Substitutions in a minibinder against the cell division protein ZapA

The surface of ZapA covered by this binder has two parts. One is a broad face of helices, largely nonpolar and lined with leucine, isoleucine, valine and alanine, with tyrosine, phenylalanine and charged residues toward one end. The other is a neighboring strand whose exposed backbone can pair with a strand from a partner. ZapA is a bacterial protein that associates with the division protein FtsZ. The structures and the binding outcomes below were all computed; no laboratory measurement of affinity supports them.

Target, ZapA from Bacillota: MKTTKVRICNTEYVIKGDESEEYIEKIALFVDKKMNSIIRENPKLSLSTAAVLTAVNVSYDYFKERDQANKQKDLMDEFEKKSKDQVSRVRLLEAKIEKLTQANSELKETLTKTEEQLKKAQNEFR

Starting binder, a minibinder of 66 residues: SSFEELAARYASGGDDDDFREFFYEEFGEEPPNLVVEPENDDGNYALAFFLLLIISLILALRRRRR

Backbone model:
Amino acid sequence: MKTTKVRICNTEYVIKGDESEEYIEKIALFVDKKMNSIIRENPKLSLSTAAVLTAVNVSYDYFKERDQANKQKDLMDEFEKKSKDQVSRVRLLEAKIEKLTQANSELKETLTKTEEQLKKAQNEFR
Amino acid sequence: SSFEELAARYASGGDDDDFREFFYEEFGEEPPNLVVEPENDDGNYALAFFLLLIISLILALRRRRR
């Protein structure tokens, strides 16, 4: 674990974790600014109340992002299913086209052979 | 409030397991590996708890955006 010393609302804290000191300092600055903004708007608030309000605000953002991510995942899953269904339909149509093309070719060959046989038969009676 | 009750348990020697259980129950995921302590023993441990919660949520948001 990395240890980072930060200052939030004129009180120093020791933060231990896996993130870089630079990033932890960035977060601490963000929290400091949010808490100071809340206190500036309502100077009678205790630091604890400002922290609770900040936690509520961040919790709201967390749930909003979670719900948004879940919606996006559901849409991606739906699109993937539709895409697979369409690929399957295309493959079925391609197989049908191949079968019909082969049948058409066989019929044309049969027609040509039948016409030749008729022509030969006609020439023998003359 | 329920936040104040949790902060009191944390300040009275509650360990990382209490916070981790709370975080998982409320947010549905494991919290990051994080400890927040006042530098001095005279510090406000209740405020440290709220900071732990706030920073944990910010880090969890970062994981979701990746």
């Amino acid at each position: 674990m990395k240890t980072t010393k930060v200052r939030i609302c004129n009180t120093e804290y020791v933060i231990k974790g896996d993130e870089s000191e630079e990033y932890i300092e960035k977060i601490a600055l963000f929290v400091d600014k949010k808490m100071n903004s809340i206190i500036r708007e309502n100077p009678k608030l205790s630091l604890s109340t400002a922290a609770v309000l900040t936690a509520v605000n961040v919790s709201y953002d967390y749930f909003k992002e979670r719900d948004q991510a879940n919606k996006q995942k559901d849409l991606m899953d739906e699109f993937e299913k539709k895409s697979k269904d369409q690929v399957s339909r295309v493959r079925l149509l391609e197989a049908k086209i191949e079968k019909l093309t082969q049948a058409n070719s066989e019929l044309k060959e049969t027609l040509t052979k039948t016409e030749e046989q008729l022509k030969k038969a006609q020439n023998e009676f003359r | 409030s329920s936040f104040e009750e949790l902060a009191a348990r944390y300040a009275s020697g509650g360990d990382d397991d209490d916070f981790r259980e709370f975080f998982y129950e409320e947010f549905g995921e494991e919290p990051p590996n994080l400890v927040v302590e006042p530098e001095n023993d005279d510090g406000n441990y209740a405020l440290a708890f709220f900071l732990l919660l706030i920073i944990s949520l910010i880090l969890a948001l970062r994981r979701r955006r990746r």

In the starting model, the binder's long final helix (helix 3) lay along ZapA's helices, its strand (L34 to E37) paired with ZapA's strand around V14 and K16, and F27, at the end of helix 2, packed on ZapA's Y62 and F63. This starting binder was the first parent sequence. Each design changed the current parent sequence, which was replaced only when a design was favored over it.

The first design carried I54V/L57I/L61Q, all in helix 3. I54 had packed on ZapA's T54 and A55, L57 on V58, S59 and Y62, and L61 on D61, Y62 and E65. The calculation neither favored nor disfavored the change, and the parent sequence stayed. V54 and I57 kept the old contacts, while Q61 packed on Y62 and hydrogen-bonded to E65. The first two substitutions were probably too conservative in size and polarity to matter much.

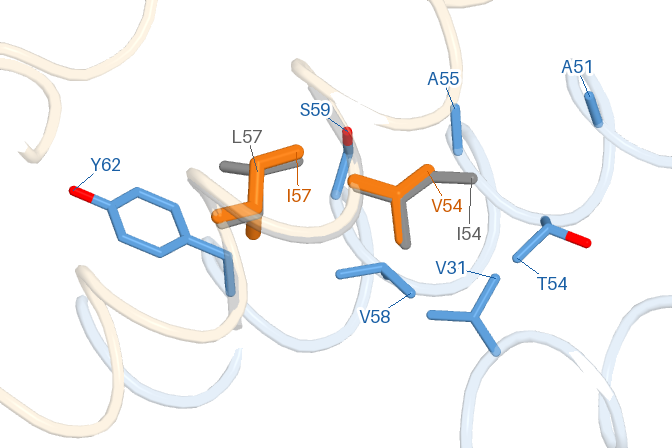
I54V and L57I beside ZapA's T54, A55, V58, S59 and Y62, with the old side chains in gray, the new ones in orange and the target in blue. Only one of the repeated predictions is pictured each time, with dashes for its possible hydrogen bonds; the text goes by what most predictions agree on, which may be fewer bonds.

The next design combined E37D in the strand with L47E and F50N in helix 3. E37 had paired backbone to backbone with ZapA's V14, the binder's L47 had packed on ZapA's Y13 and L47, and F50 had covered A51 and V52. This set was disfavored by the calculation. D37 kept the backbone pairing, but E47 lost Y13 and N50 lost V52. A likely reason is that charged and polar groups replaced nonpolar ones on a largely nonpolar surface.

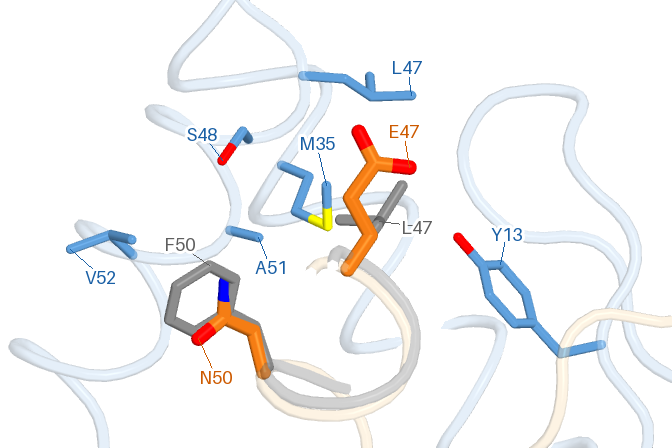
L47E and F50N beside ZapA's Y13, L47, S48, A51 and V52.

F27W/L51D/L59Q followed. Besides packing on Y62 and F63, F27 made a hydrogen bond to Y62 through its backbone. In helix 3, L51 had packed on I8 and Y13, and L59 on E19, Y23 and I27. The calculation strongly disfavored this design, and the model no longer placed the binder reliably, so no new contacts can be described. Placing the charge of D51 against nonpolar I8 is a plausible cause, though the three substitutions were not separated.

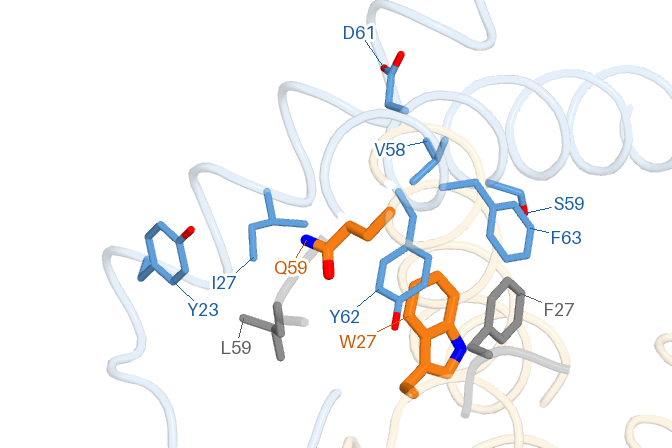
F27W and L59Q laid onto the parent's pose, beside ZapA's Y23, I27, Y62 and F63.

F27Q/L51D/I55E came next, with I55 of helix 3 having packed on ZapA's I27. F27 and L51 still had the contacts just described. Again the design was strongly disfavored by the calculation, and again its placement was too uncertain to read contacts from. It put two acidic groups into the nonpolar stretch of helix 3, which probably hurt, but F27Q may have contributed.

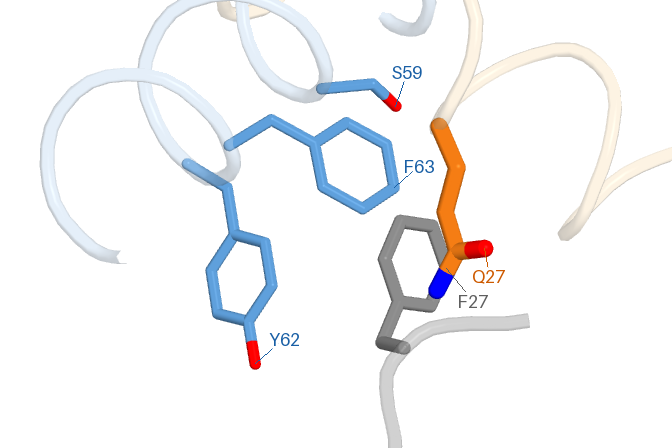
F27Q laid onto the parent's pose, beside ZapA's S59, Y62 and F63.

The following design made three changes in helix 3, L51I/L53K/R62Q. L51 had packed on I8 and Y13, L53 had only grazed A55, and R62 had formed a salt bridge with E19 while packing on Y23. Strongly disfavored by the calculation, this design also lacked a dependable placement. Lysine at 53 brought a positive charge close to nonpolar A55, a possible reason that this set alone cannot confirm.

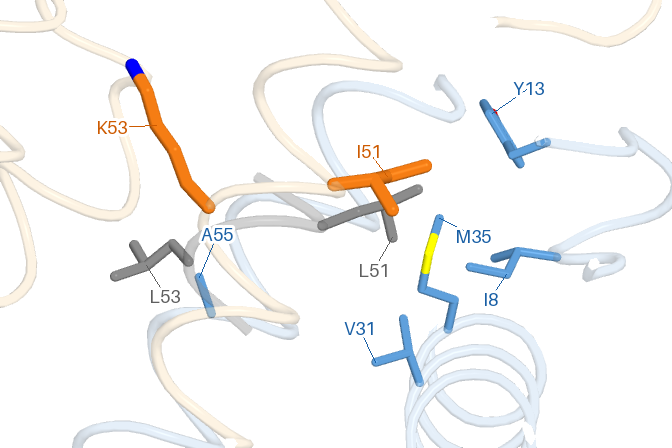
L51I and L53K beside ZapA's I8, Y13 and A55.

F3W/E39Q/R62K touched three separate regions. F3, in helix 1, had made no lasting contact with ZapA. E39, in the loop after the strand, had packed on K5, E12 and V14, with a salt bridge to K5, a backbone pairing with E12 and its negative charge close to that of E12. R62 had bridged to E19 and packed on Y23. By the calculation, the set was neither favored nor disfavored. W3 now packed on A55 and V56, K62 kept the contacts of R62, and Q39 kept the backbone pairing but lost K5. Removing the charge at 39 ended both an attraction and a repulsion, which may have offset each other.

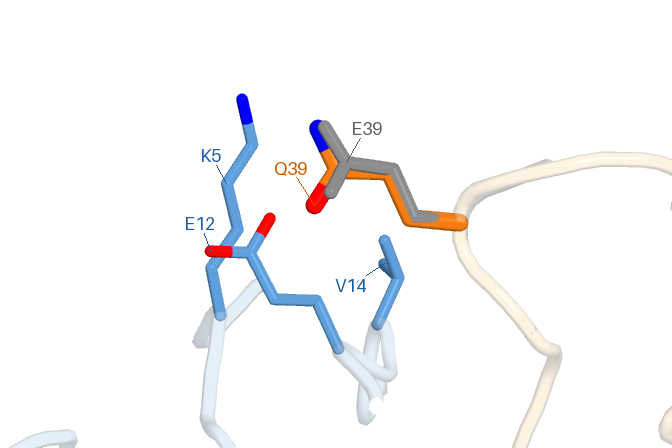
E39Q beside ZapA's K5, E12 and V14.

In F27E/I58F/R64L, F27 again gave up its place against Y62 and F63. I58 had packed on I27 and F30, and R64 had hydrogen-bonded to Y62 and packed on R66. This design was strongly disfavored by the calculation. F58 kept its contacts and added V58, and L64 packed on Y62, E65 and R66. E27, however, kept only a hydrogen bond to Y62, and the nearby E29 lost Y62 altogether. Replacing an aromatic ring with a charged side chain beside two aromatic residues is the likeliest problem, though it was not tested alone.

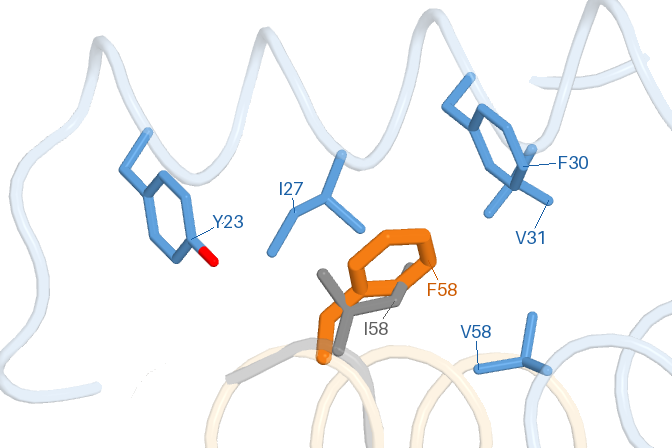
I58F beside ZapA's I27, F30 and V58.

L34M/R62S/R64N paired a strand substitution with two at the end of helix 3. L34 had grazed M1, I15 and K16, R62 had bridged to E19 and packed on Y23, and R64 had bonded to Y62 and packed on R66. No preference either way emerged from the calculation. M34 packed on I15, S62 hydrogen-bonded to Y23, and N64 only brushed Y62. The new contacts may have made up for the lost salt bridge.

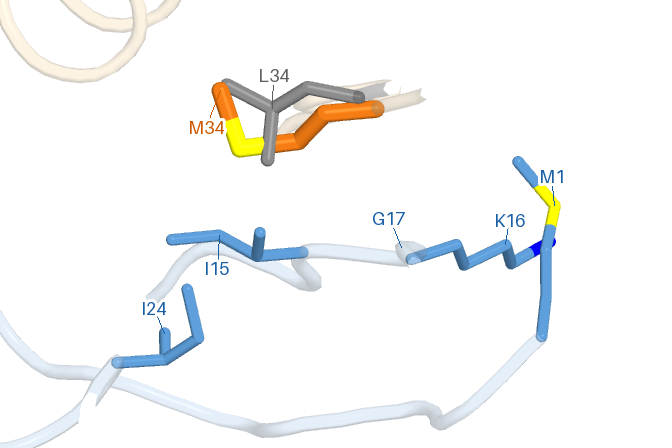
L34M beside ZapA's M1, I15 and K16.

L34I/V36M/I54S changed two strand residues and one in helix 3. L34 had its slight contacts with M1, I15 and K16, V36 had packed on Y13 and I15, and I54 on T54 and A55. This set, too, was neither favored nor disfavored by the calculation. I34 still made only slight contact, M36 kept both partners, and S54 hydrogen-bonded to the backbone of A55. That bond may have compensated for the lost nonpolar packing.

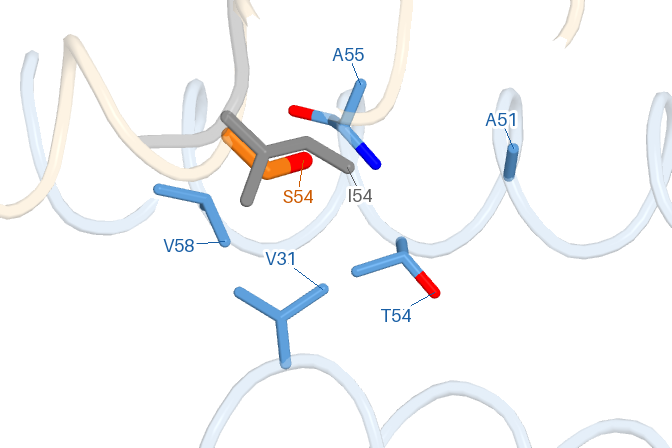
I54S beside ZapA's T54 and A55.

E39A/L51I/L61I was built on the same parent sequence. E39 had its salt bridge to K5, its backbone pairing with E12 and its charge near that of E12; L51 had packed on I8 and Y13, and L61 on D61, Y62 and E65. The calculation favored this design, and it became the parent sequence. I51 and I61 kept every contact of the leucines they replaced, while A39 kept the backbone pairing with E12 and lost K5. Relief from the like charge at E12 may have helped, but the three substitutions were not separated.

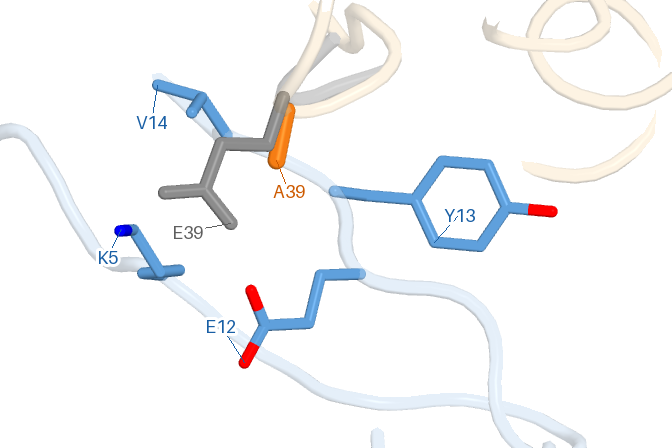
E39A beside ZapA's K5, E12 and V14.

On this new parent sequence, D15S/L34V was tried. D15, in the loop after helix 1, had no lasting contact with ZapA, and L34 now packed on I15. The calculation found the pair neither favored nor disfavored. S15 remained without contact, and the smaller V34 only skimmed I15, K16 and G17. Elsewhere the binder's L47 regained Y13 and R62 regained its salt bridge with E19, which may have balanced the weaker packing at 34.

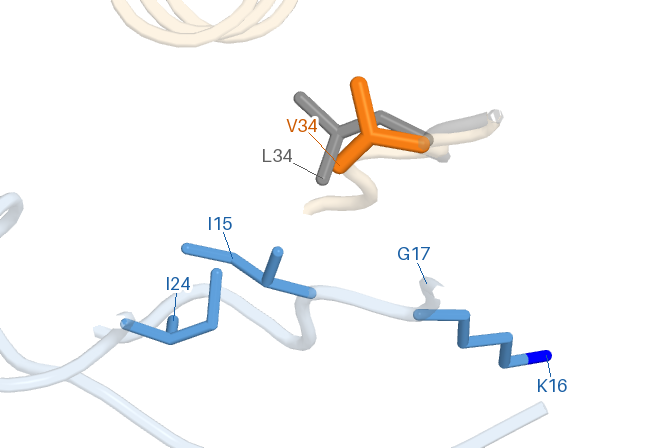
L34V beside ZapA's I15, K16 and G17.

A48F/F50Y/I54V changed three residues of helix 3. A48 had packed on Y13, F50 on A51 and V52, and I54 on V31, A51, T54 and A55. The calculation disfavored the set. F48 and Y50 touched only what their predecessors had, V54 lost A51, and the contacts of N33 with D18 and of V36 with I15 disappeared. The bulk of F48 probably brought a cost with no new contact in return.

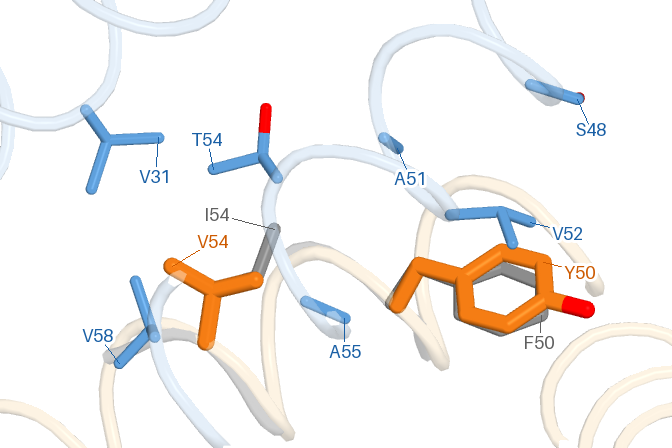
F50Y and I54V beside ZapA's V31, A51, V52, T54 and A55.

F27L/I61R came next. F27 had packed on S59, Y62 and F63 with its backbone bonded to Y62, and I61 had packed on D61, Y62 and E65. This pair was disfavored by the calculation, even though R61 kept its packing and added a salt bridge with E65. L27 lost S59, and its backbone bonded to R66 instead of Y62. Loss of the aromatic ring at 27 is a reasonable suspect, but the two substitutions were not separated.

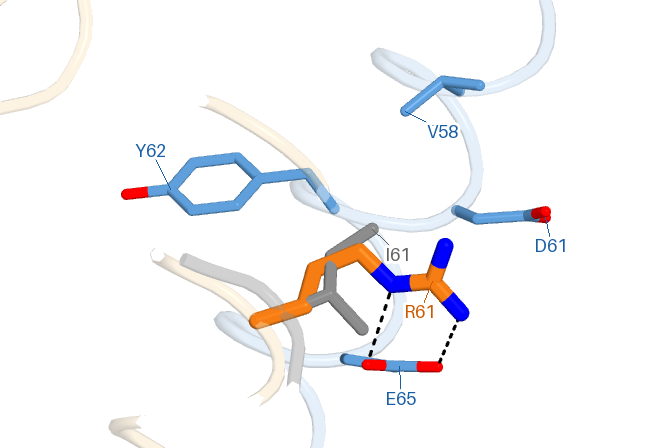
I61R beside ZapA's D61, Y62 and E65.

L6A/R62I involved two residues with little part in the interface. L6, in helix 1, had no lasting contact with ZapA, and R62 only grazed Y23, I27 and F30. The design was favored by the calculation and became the parent sequence. A6 still had no contact and I62 merely brushed Y23, while the unchanged F3 now packed on A55. These contacts explain little of the gain.

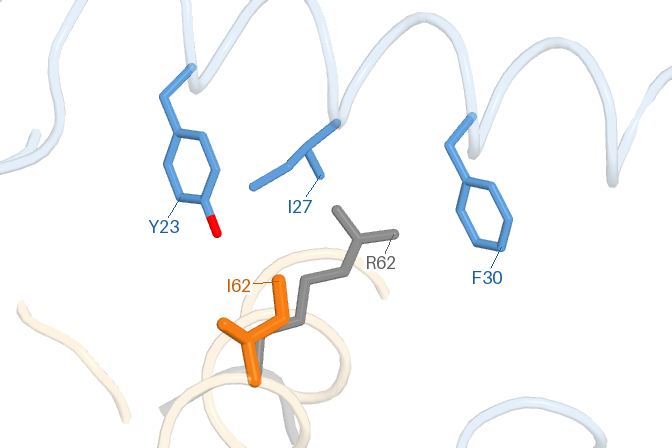
R62I beside ZapA's Y23, I27 and F30.

F3L/L34F/E37S was then made on this parent sequence, in which F3 packed on A55 and V56, L34 on I15, and E37 combined its backbone pairing to V14 with a salt bridge to K16. The calculation disfavored the design. F34 reached I15, G17, E19 and I24, but L3 lost its contacts, S37 lost the salt bridge, and N33 lost D18. The contacts gained by the larger ring apparently did not repay those losses.

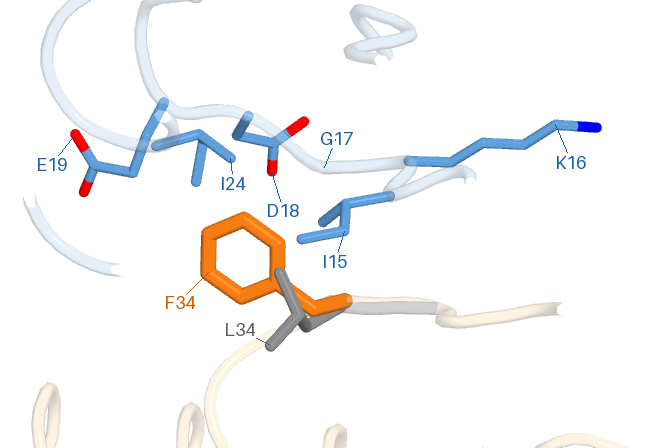
L34F beside ZapA's I15, G17, E19 and I24.

D18E/I62R paired a helix 2 residue without lasting target contact, D18, with I62, which only brushed Y23. It was neither favored nor disfavored by the calculation. E18 stayed clear of ZapA, and R62 lightly touched Y23, I27 and F30. With so little contact at either position, a small effect is unsurprising.

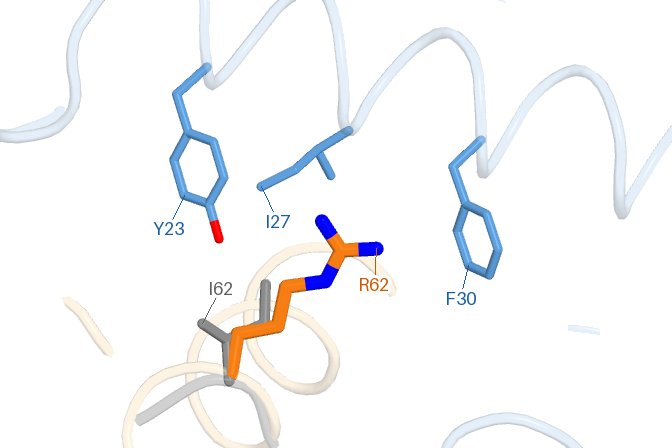
I62R beside ZapA's Y23, I27 and F30.

E4Q/N44D/L59I closed the series. E4, in helix 1, had skimmed V52, N44, in the loop before helix 3, had skimmed S48, and L59 had packed on E19 and I27. The calculation neither favored nor disfavored it, so the parent sequence stood. Q4 behaved like E4, D44 lost its slight contact, and I59 packed on Y23 and I27. Isoleucine is as nonpolar as leucine and similar in size, which fits the small effect.

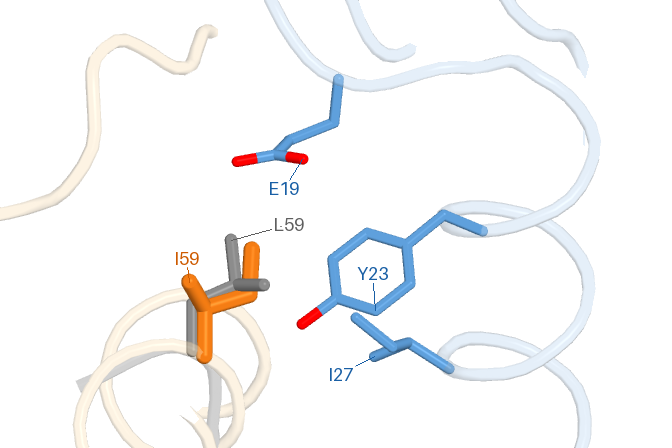
L59I beside ZapA's E19, Y23 and I27.

The best design overall was therefore the parent sequence carrying L6A/E39A/L51I/L61I/R62I, which the calculation favored over the starting binder.

Final binder: SSFEEAAARYASGGDDDDFREFFYEEFGEEPPNLVVEPANDDGNYALAFFILLIISLILAIIRRRR

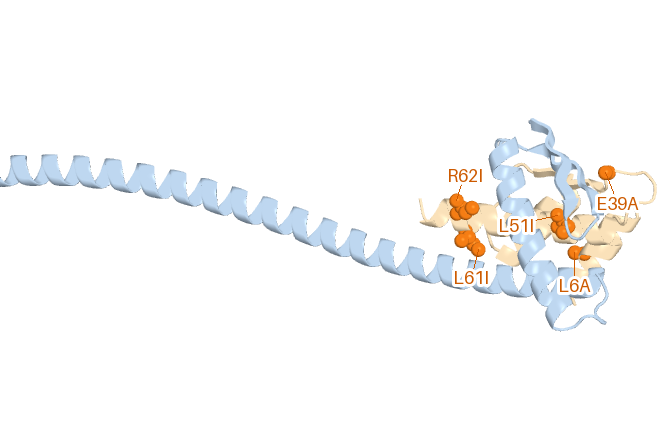
The whole final complex, with ZapA in pale blue, the binder in pale orange and the side chains that differ from the start as orange spheres.

For this surface of ZapA, the predictions favor a helix that stays nonpolar where it faces the target. Positions 47, 50, 51, 54, 55, 57, 58 and 59 carry much of that contact. At 51, leucine and isoleucine both appeared in acceptable designs, whereas aspartate appeared only in strongly disfavored ones. Isoleucine was also tolerated at 59. Acidic residues at 47 and 55, and polar ones at 50 and 59, occurred only in disfavored sets. Lysine at 53 is suspect too, since its companion L51I later formed part of a favored design and position 62 accepted several residues. Position 54 was more forgiving, as serine there was neutral. Extra bulk is no safe improvement: phenylalanine at 48 and tyrosine at 50 came in one disfavored set.

Position 27 is best kept as phenylalanine, against Y62 and F63. Tryptophan, glutamine, glutamate and leucine there all appeared in disfavored designs, though never alone. Position 61, near Y62 and E65, accepted glutamine and did well in a set with isoleucine, while arginine came in a disfavored pair.

Along the strand, the backbone pairing with V14 and K16 is worth preserving, as is glutamate at 37, which can also reach K16; aspartate and serine there came only in disfavored sets. Position 34 accepted several nonpolar side chains of moderate size, while phenylalanine came in a disfavored set. At 39, beside both K5 and E12, a negative charge appears unnecessary, because glutamine was neutral and alanine was part of a favored set.

Position 62 at the rim is permissive, with arginine, lysine, serine and isoleucine all acceptable in some designs. What the predictions most consistently disfavor is charge placed in the nonpolar center of the helix, and the loss of the aromatic ring at 27. Most substitutions were tested in groups, so these lessons are best treated as computed tendencies to be checked one residue at a time.